Student: The target is a DICT domain-containing protein from Planctomycetota. Its sequence is: MLDKNNIFHDLIVEVRALTESHDPGPLFEDLDVESLDGEYHFTTSRSTLLMMSKVIEDTLKSHKKRCTLYSGFQELSRFKKHRERYAKLAASADQIFVIGVADTPVESIADNVHIRTKNADIIRNNWISIITDKNINISLIAQESTSQKHHEGYVGFYTNSKSLTEKAVNLLIDNDVLSDDPVPGKQTYFNI

The starting design is a 63-residue minibinder: MLTKKEVFEEFIEKYLEKDKEEGFTKEVKEELIEEFKEIIEKKLPNFSDKIFLILLVYVILSN

Predicted starting complex, target first:
Amino acid sequence: MLDKNNIFHDLIVEVRALTESHDPGPLFEDLDVESLDGEYHFTTSRSTLLMMSKVIEDTLKSHKKRCTLYSGFQELSRFKKHRERYAKLAASADQIFVIGVADTPVESIADNVHIRTKNADIIRNNWISIITDKNINISLIAQESTSQKHHEGYVGFYTNSKSLTEKAVNLLIDNDVLSDDPVPGKQTYFNI
Amino acid sequence: MLTKKEVFEEFIEKYLEKDKEEGFTKEVKEELIEEFKEIIEKKLPNFSDKIFLILLVYVILSN
């Protein structure tokens, strides 16, 4: 179902294990939300992930140039229709990394929006939306599944855990996903 | 102000009411999402809890 060699596979499995002991079963009415320590494991659709990513991205608006946003779009053709939105978000961010396989040309958006393509194939099957700064740590990370059902297209998690979010960013850096010419952007490697 | 648990219990109550009405149509889901985003933003004091619950509401309504 999932690719075990994907750089985020072990992290997704770790979060699933952390949350399964607090999941009362298939009925949401029995979910003990206080036992969820800031993370949730899910199986969902691309359309739901898109809406969840917008919630995360909108966080930039309330934190005026303090946050780094990392957005993995799988392919840049998926990103193109969001260019105008990202140009506006850039005014509110410290920097933004837009990651995707270069299946279409994409023009520069803003000085602090860094398009990354060189090693984007490593995460071609991942949906990623991550925000970090000194006080904010939010990550949404999923992997495409082999399921043909629309509502089962992705398996992943979201979290506000500092340690899980920092692990995710370090995986991007360790695999050279964030390094491209001409402008590298500021990369922060976390001491976990 | 409300706790994360109190807000979630309110959401589940409304979710179960709408589920009994047979149809989480697209319009009903969107209305419920917007209602609880407003409640979460207005009533929860903790920023991280706000984001966590908003995302949870989206996941639940997508299933």
């Amino acid at each position: 179902m999932l690719d075990k060699n994907n750089i985020f596979h072990d992290l997704i499995v770790e979060v699933r294990a952390l949350t399964e002991s607090h999941d009362p079963g298939p009925l949401f009415e029995d979910l003990d939300v206080e036992s969820l320590d800031g993370e949730y494991h899910f199986t969902t659709s691309r359309s739901t992930l898109l809406m969840m990513s917008k919630v995360i991205e909108d966080t930039l608006k309330s934190h005026k140039k303090r946050c780094t946003l990392y957005s993995g779009f799988q392919e840049l053709s998926r990103f193109k229709k969001h260019r105008e939105r990202y140009a506006k978000l850039a005014a509110s961010a410290d920097q933004i990394f837009v990651i995707g396989v270069a299946d279409t040309p994409v023009e520069s958006i803003a000085d602090n929006v860094h398009i990354r393509t060189k090693n984007a194939d490593i995460i071609r099957n991942n949906w990623i939306s991550i925000i970090t700064d000194k006080n904010i740590n939010i990550s949404l990370i999923a992997q495409e599944s082999t399921s043909q059902k629309h509502h089962e297209g992705y398996v992943g998690f979201y979290t506000n855990s500092k340690s899980l979010t920092e692990k995710a960013v370090n995986l991007l850096i360790d695999n050279d996903v964030l390094s491209d010419d001409p402008v590298p952007g500021k990369q922060t490697y976390f001491n976990i | 102000m409300l706790t994360k648990k109190e807000v979630f219990e309110e959401f589940i109550e409304k979710y179960l009411e709408k589920d009994k009405e047979e149809g989480f149509t697209k319009e009903v889901k969107e209305e419920l999402i917007e209602e609880f985003k407003e409640i979460i933003e207005k009533k929860l004091p903790n920023f991280s809890d706000k984001i966590f619950l908003i995302l949870l509401v989206y996941v639940i309504l997508s299933n």

Where does it sit?

Tutor: On a largely nonpolar site spanning target helices, strands and loops, which it meets with helices 1 and 3. Both structures and binding outcomes are computed, with no experiments behind them. Each design is compared with the baseline, the best so far.

Student: Binder L55, in helix 3, rests against target M52, V55, I56 and Y158. What does L55F do?

Tutor: Predicted affinity is lower. No reliable binding pose emerges, perhaps because the ring is too bulky here.

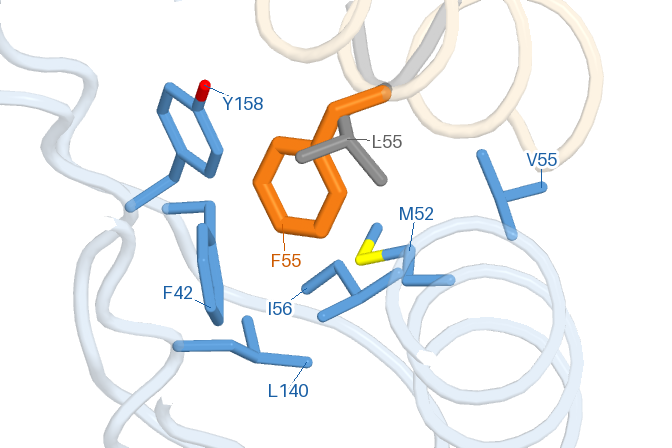
L55F, with the old side chain gray, the new one orange, and target residues including M52, V55 and Y158 blue. Only one of the repeated predictions is pictured each time, with dashes for its possible hydrogen bonds; only those that persist from model to model count as bonds in the text.

Student: What about F52G with Y58F? In helix 3, F52 touches target L36, G38, E39 and Y158, while Y58 meets target M51 and V55.

Tutor: The pair is predicted to be deleterious, and the binder's placement becomes uncertain. Glycine may cost packing and helix stability, but neither mutation is isolated.

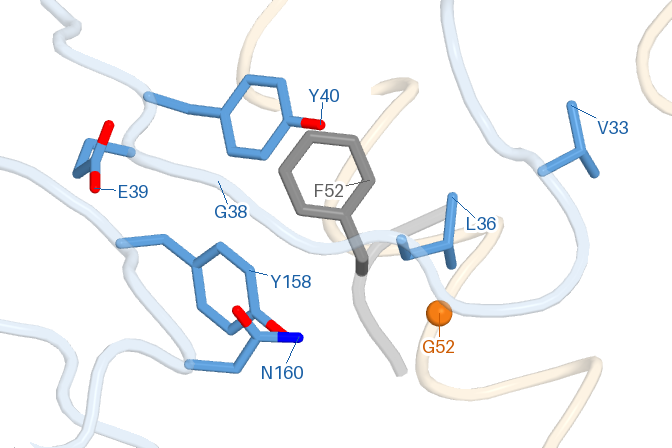
F52G near target L36, G38, E39 and Y158.

Student: And F52M with D19K? D19, in helix 1, has no consistent target partner.

Tutor: Predicted affinity is higher, so both enter the baseline. K19 reaches target L27. Binder M52 lies against target G38, Y158, T159 and N160, keeping the backbone hydrogen bond to Y158, and binder S48 gains a hydrogen bond to N160. Flexible methionine may fit better, though either mutation could be responsible.

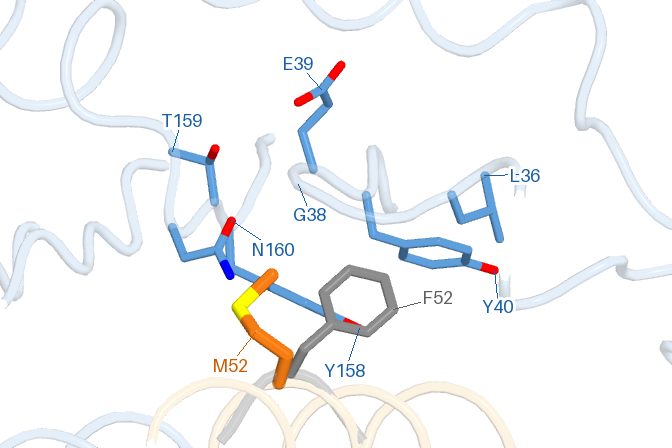
F52M beside target G38, Y158, T159 and N160.

Student: F47, in helix 3, contacts target T59, H63 and I136. How does F47Q fare?

Tutor: It is expected to hurt. Glutamine only grazes target S62, H63 and I136, and binder I51 loses target V55. This patch probably prefers a broad nonpolar ring.

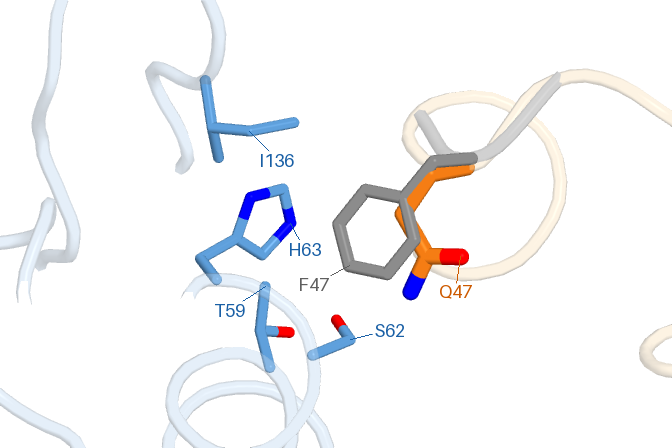
F47Q with target T59, S62, H63 and I136.

Student: E9, in helix 1, makes no lasting contact with the target. What about E9K?

Tutor: It is predicted to be beneficial and is carried forward. K9 also lacks a steady partner, and some contacts elsewhere disappear, so contacts don't explain the gain. Longer-range electrostatics might contribute.

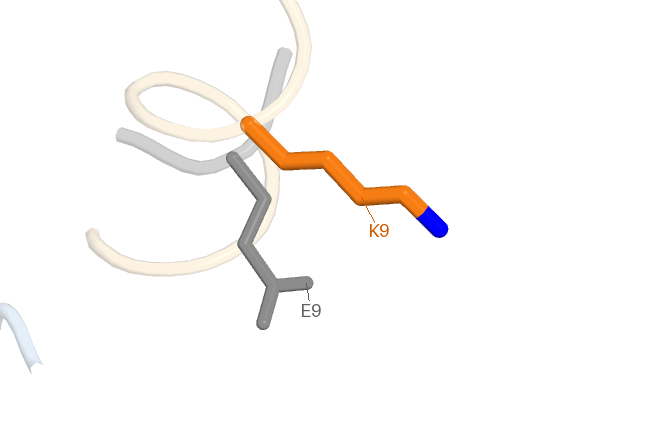
E9K, with no target residue near enough to draw.

Student: L56, in helix 3, touches target L36 and Y40, with a backbone hydrogen bond to target Y158. What happens with L56I?

Tutor: Predicted affinity drops. Isoleucine keeps the same contacts, leaving the cause unclear. Its branch close to the backbone may suit the helix less well.

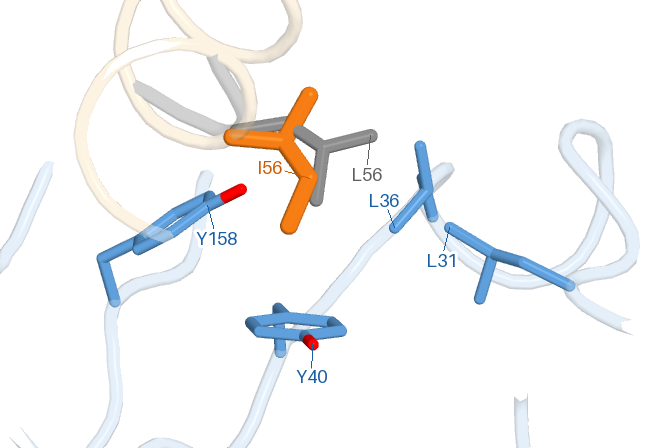
L56I among target L31, L36, Y40 and Y158.

Student: In helix 1, I12 leans on target F28. And I12F?

Tutor: That is predicted to be neutral, so the baseline keeps I12. The ring meets the same F28, apparently adding little.

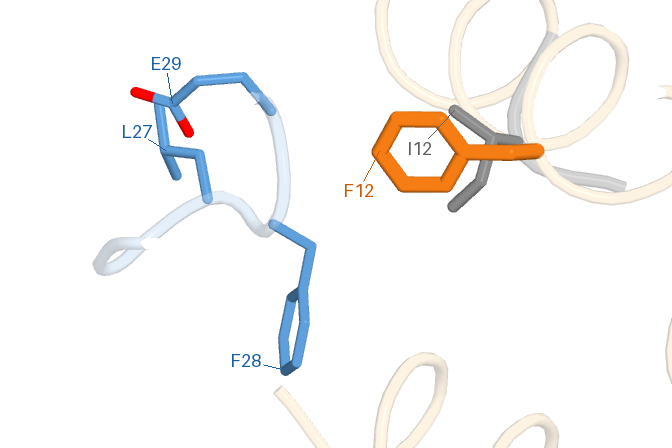
I12F near target L27, F28 and E29.

Student: S48, in helix 3, hydrogen-bonds to target N160. What does S48P do?

Tutor: Predicted affinity is far lower. Proline loses that bond and only brushes N160. It has neither a hydroxyl nor a backbone NH to donate, and its rigid ring may also distort the helix.

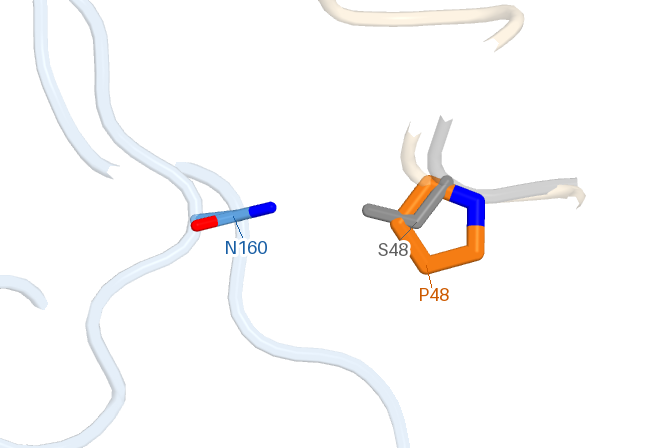
S48P beside target N160.

Student: F8, in helix 1, covers target L31 and V33. How about F8V?

Tutor: Predicted affinity is about the same, and F8 stays. Valine keeps V33 but loses L31, while contacts shift elsewhere. A large ring seems dispensable here.

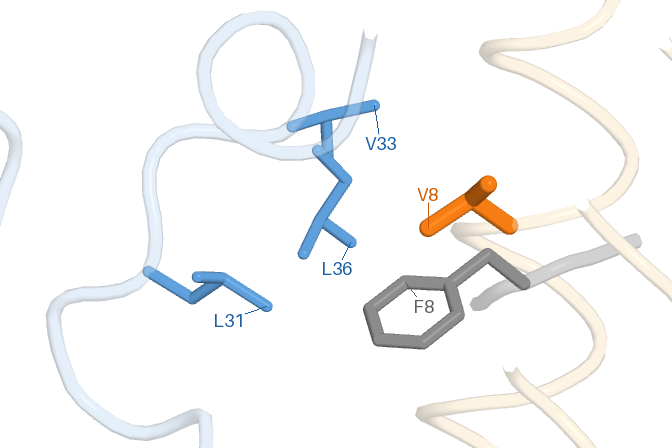
F8V with target L31, V33 and L36.

Student: K4, in helix 1, touches target V33 and forms a salt bridge with target D37. What follows from K4D?

Tutor: It is expected to hurt badly. The binder can no longer be placed with confidence. The charge reversal probably turns attraction to D37 into repulsion.

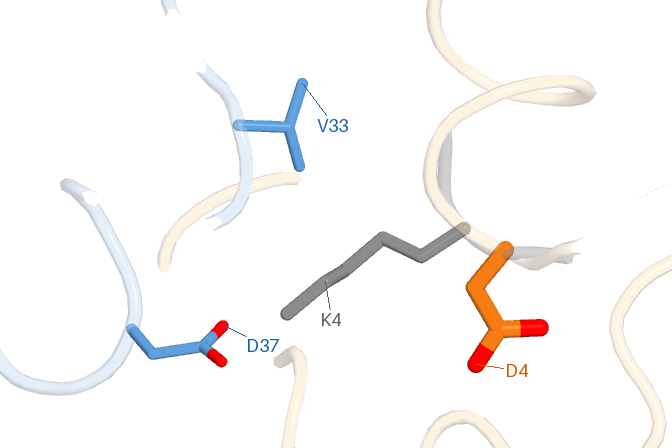
K4D laid onto the baseline pose, near target V33 and D37.

Student: Binder F47 sits against target T59 and H63 in this baseline. What about F47S?

Tutor: Predicted affinity is lower. Serine scarcely reaches H63, and binder I51 again loses target V55. As with glutamine, a polar side chain seems unable to replace the ring's packing.

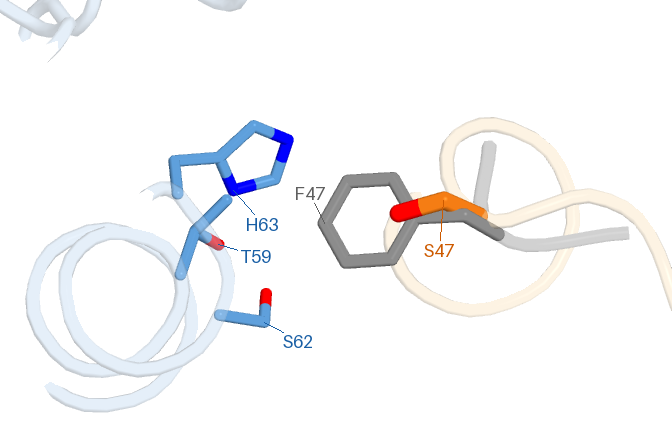
F47S near target T59, S62 and H63.

Student: Suppose I12Y comes with M52W? Binder I12 touches target F28, and binder M52 touches target Y158, T159 and N160.

Tutor: This design is predicted to be deleterious. Tyrosine keeps F28. Tryptophan spreads onto target L36, D37 and G38, hydrogen-bonding to the G38 backbone, but loses T159, while binder K4 loses target V33. Its bulk may disturb the fit, though the two mutations' effects cannot be separated.

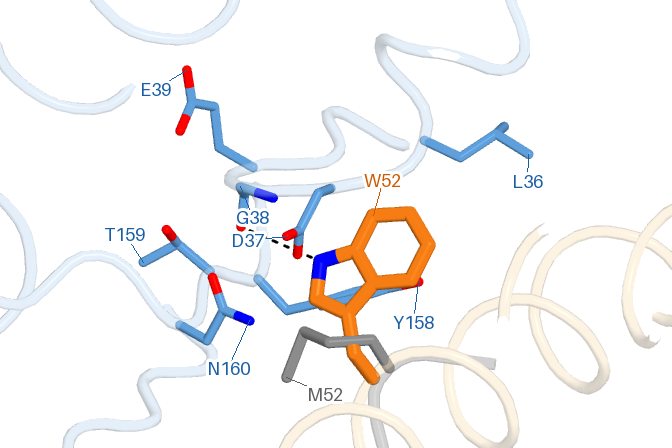
M52W among target L36, D37, G38, Y158 and N160.

Student: And F47D with L55E? Binder F47 meets target T59 and H63, and binder L55 meets target M52, V55 and Y158.

Tutor: Predicted affinity falls sharply, with no dependable pose. Burying carboxylates against largely nonpolar surfaces is probably costly, although each mutation's share is unknown.

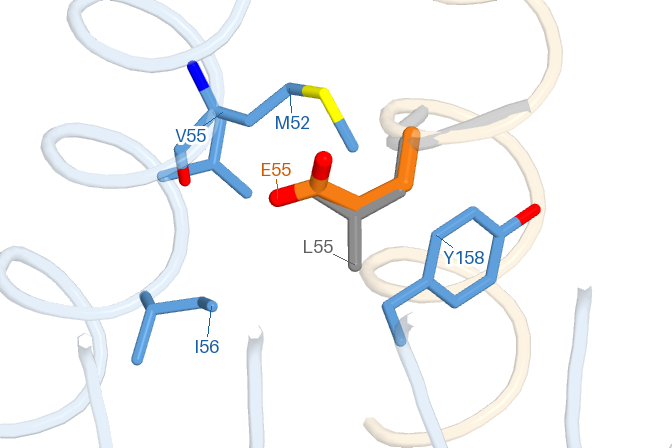
L55E laid onto the baseline pose, with target M52, V55, I56 and Y158.

Student: What does L55R alone do in that same pocket?

Tutor: It is predicted to be strongly deleterious. The binder adopts a different pose, where arginine touches target Y40 and hydrogen-bonds to the backbone of target S35. The pocket likely cannot accommodate a long, charged side chain.

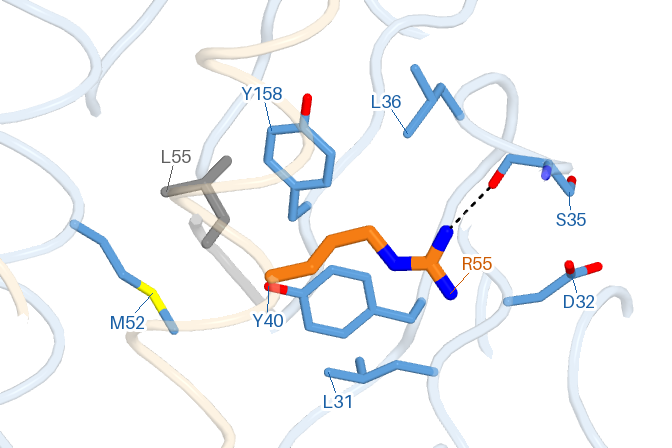
L55R with target S35, Y40, M52 and Y158.

Student: Binder Y58 lies against target M51, M52 and V55. How does Y58L fare?

Tutor: It is expected to help, and joins the baseline. Leucine keeps both methionines but gives up V55. Binder I33, in helix 2, now reaches target M51, and binder K4 and K5 gain contacts with target E34. A smaller nonpolar side chain may let the binder settle more snugly.

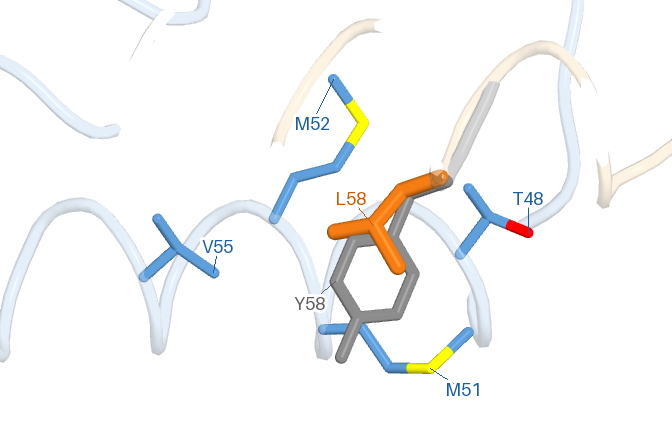
Y58L beside target T48, M51, M52 and V55.

Student: Which design is best overall?

Tutor: The one carrying E9K, D19K, F52M and Y58L. Its predicted affinity is far higher than the start's, and its interface is modelled with confidence: MLTKKEVFKEFIEKYLEKKKEEGFTKEVKEELIEEFKEIIEKKLPNFSDKIMLILLVLVILSN

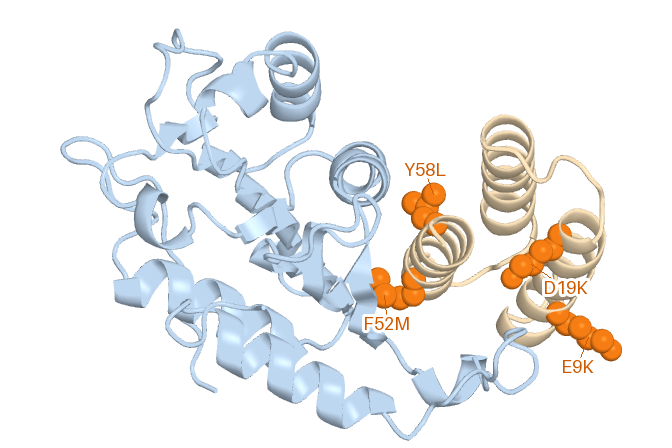
The final complex, with the target pale blue, the binder pale orange and the side chains that differ from the start as orange spheres.

Student: So what does this target want from a binder?

Tutor: The predictions favor a nonpolar face on helix 3. That means binder L55 against target M52, V55, I56 and Y158, the ring of binder F47 over target T59, H63 and I136, and leucines at binder positions 56 and 58. Methionine is favored at binder position 52, though only seen together with K19. Binder I51, I54, V59 and I60 complete this face but are never varied.

Around it, they favor binder S48 hydrogen-bonding to target N160, a positive K4 near target E34 and D37, and lysine over glutamate at binder position 9. Binder positions 8 and 12 appear to tolerate some nonpolar exchange.

They disfavor polar replacements for binder F47, a ring or a charge at 55, isoleucine at 56, proline at 48 and an acid at 4. Glycine and tryptophan at 52 are also suspect, though that evidence comes only from paired mutations.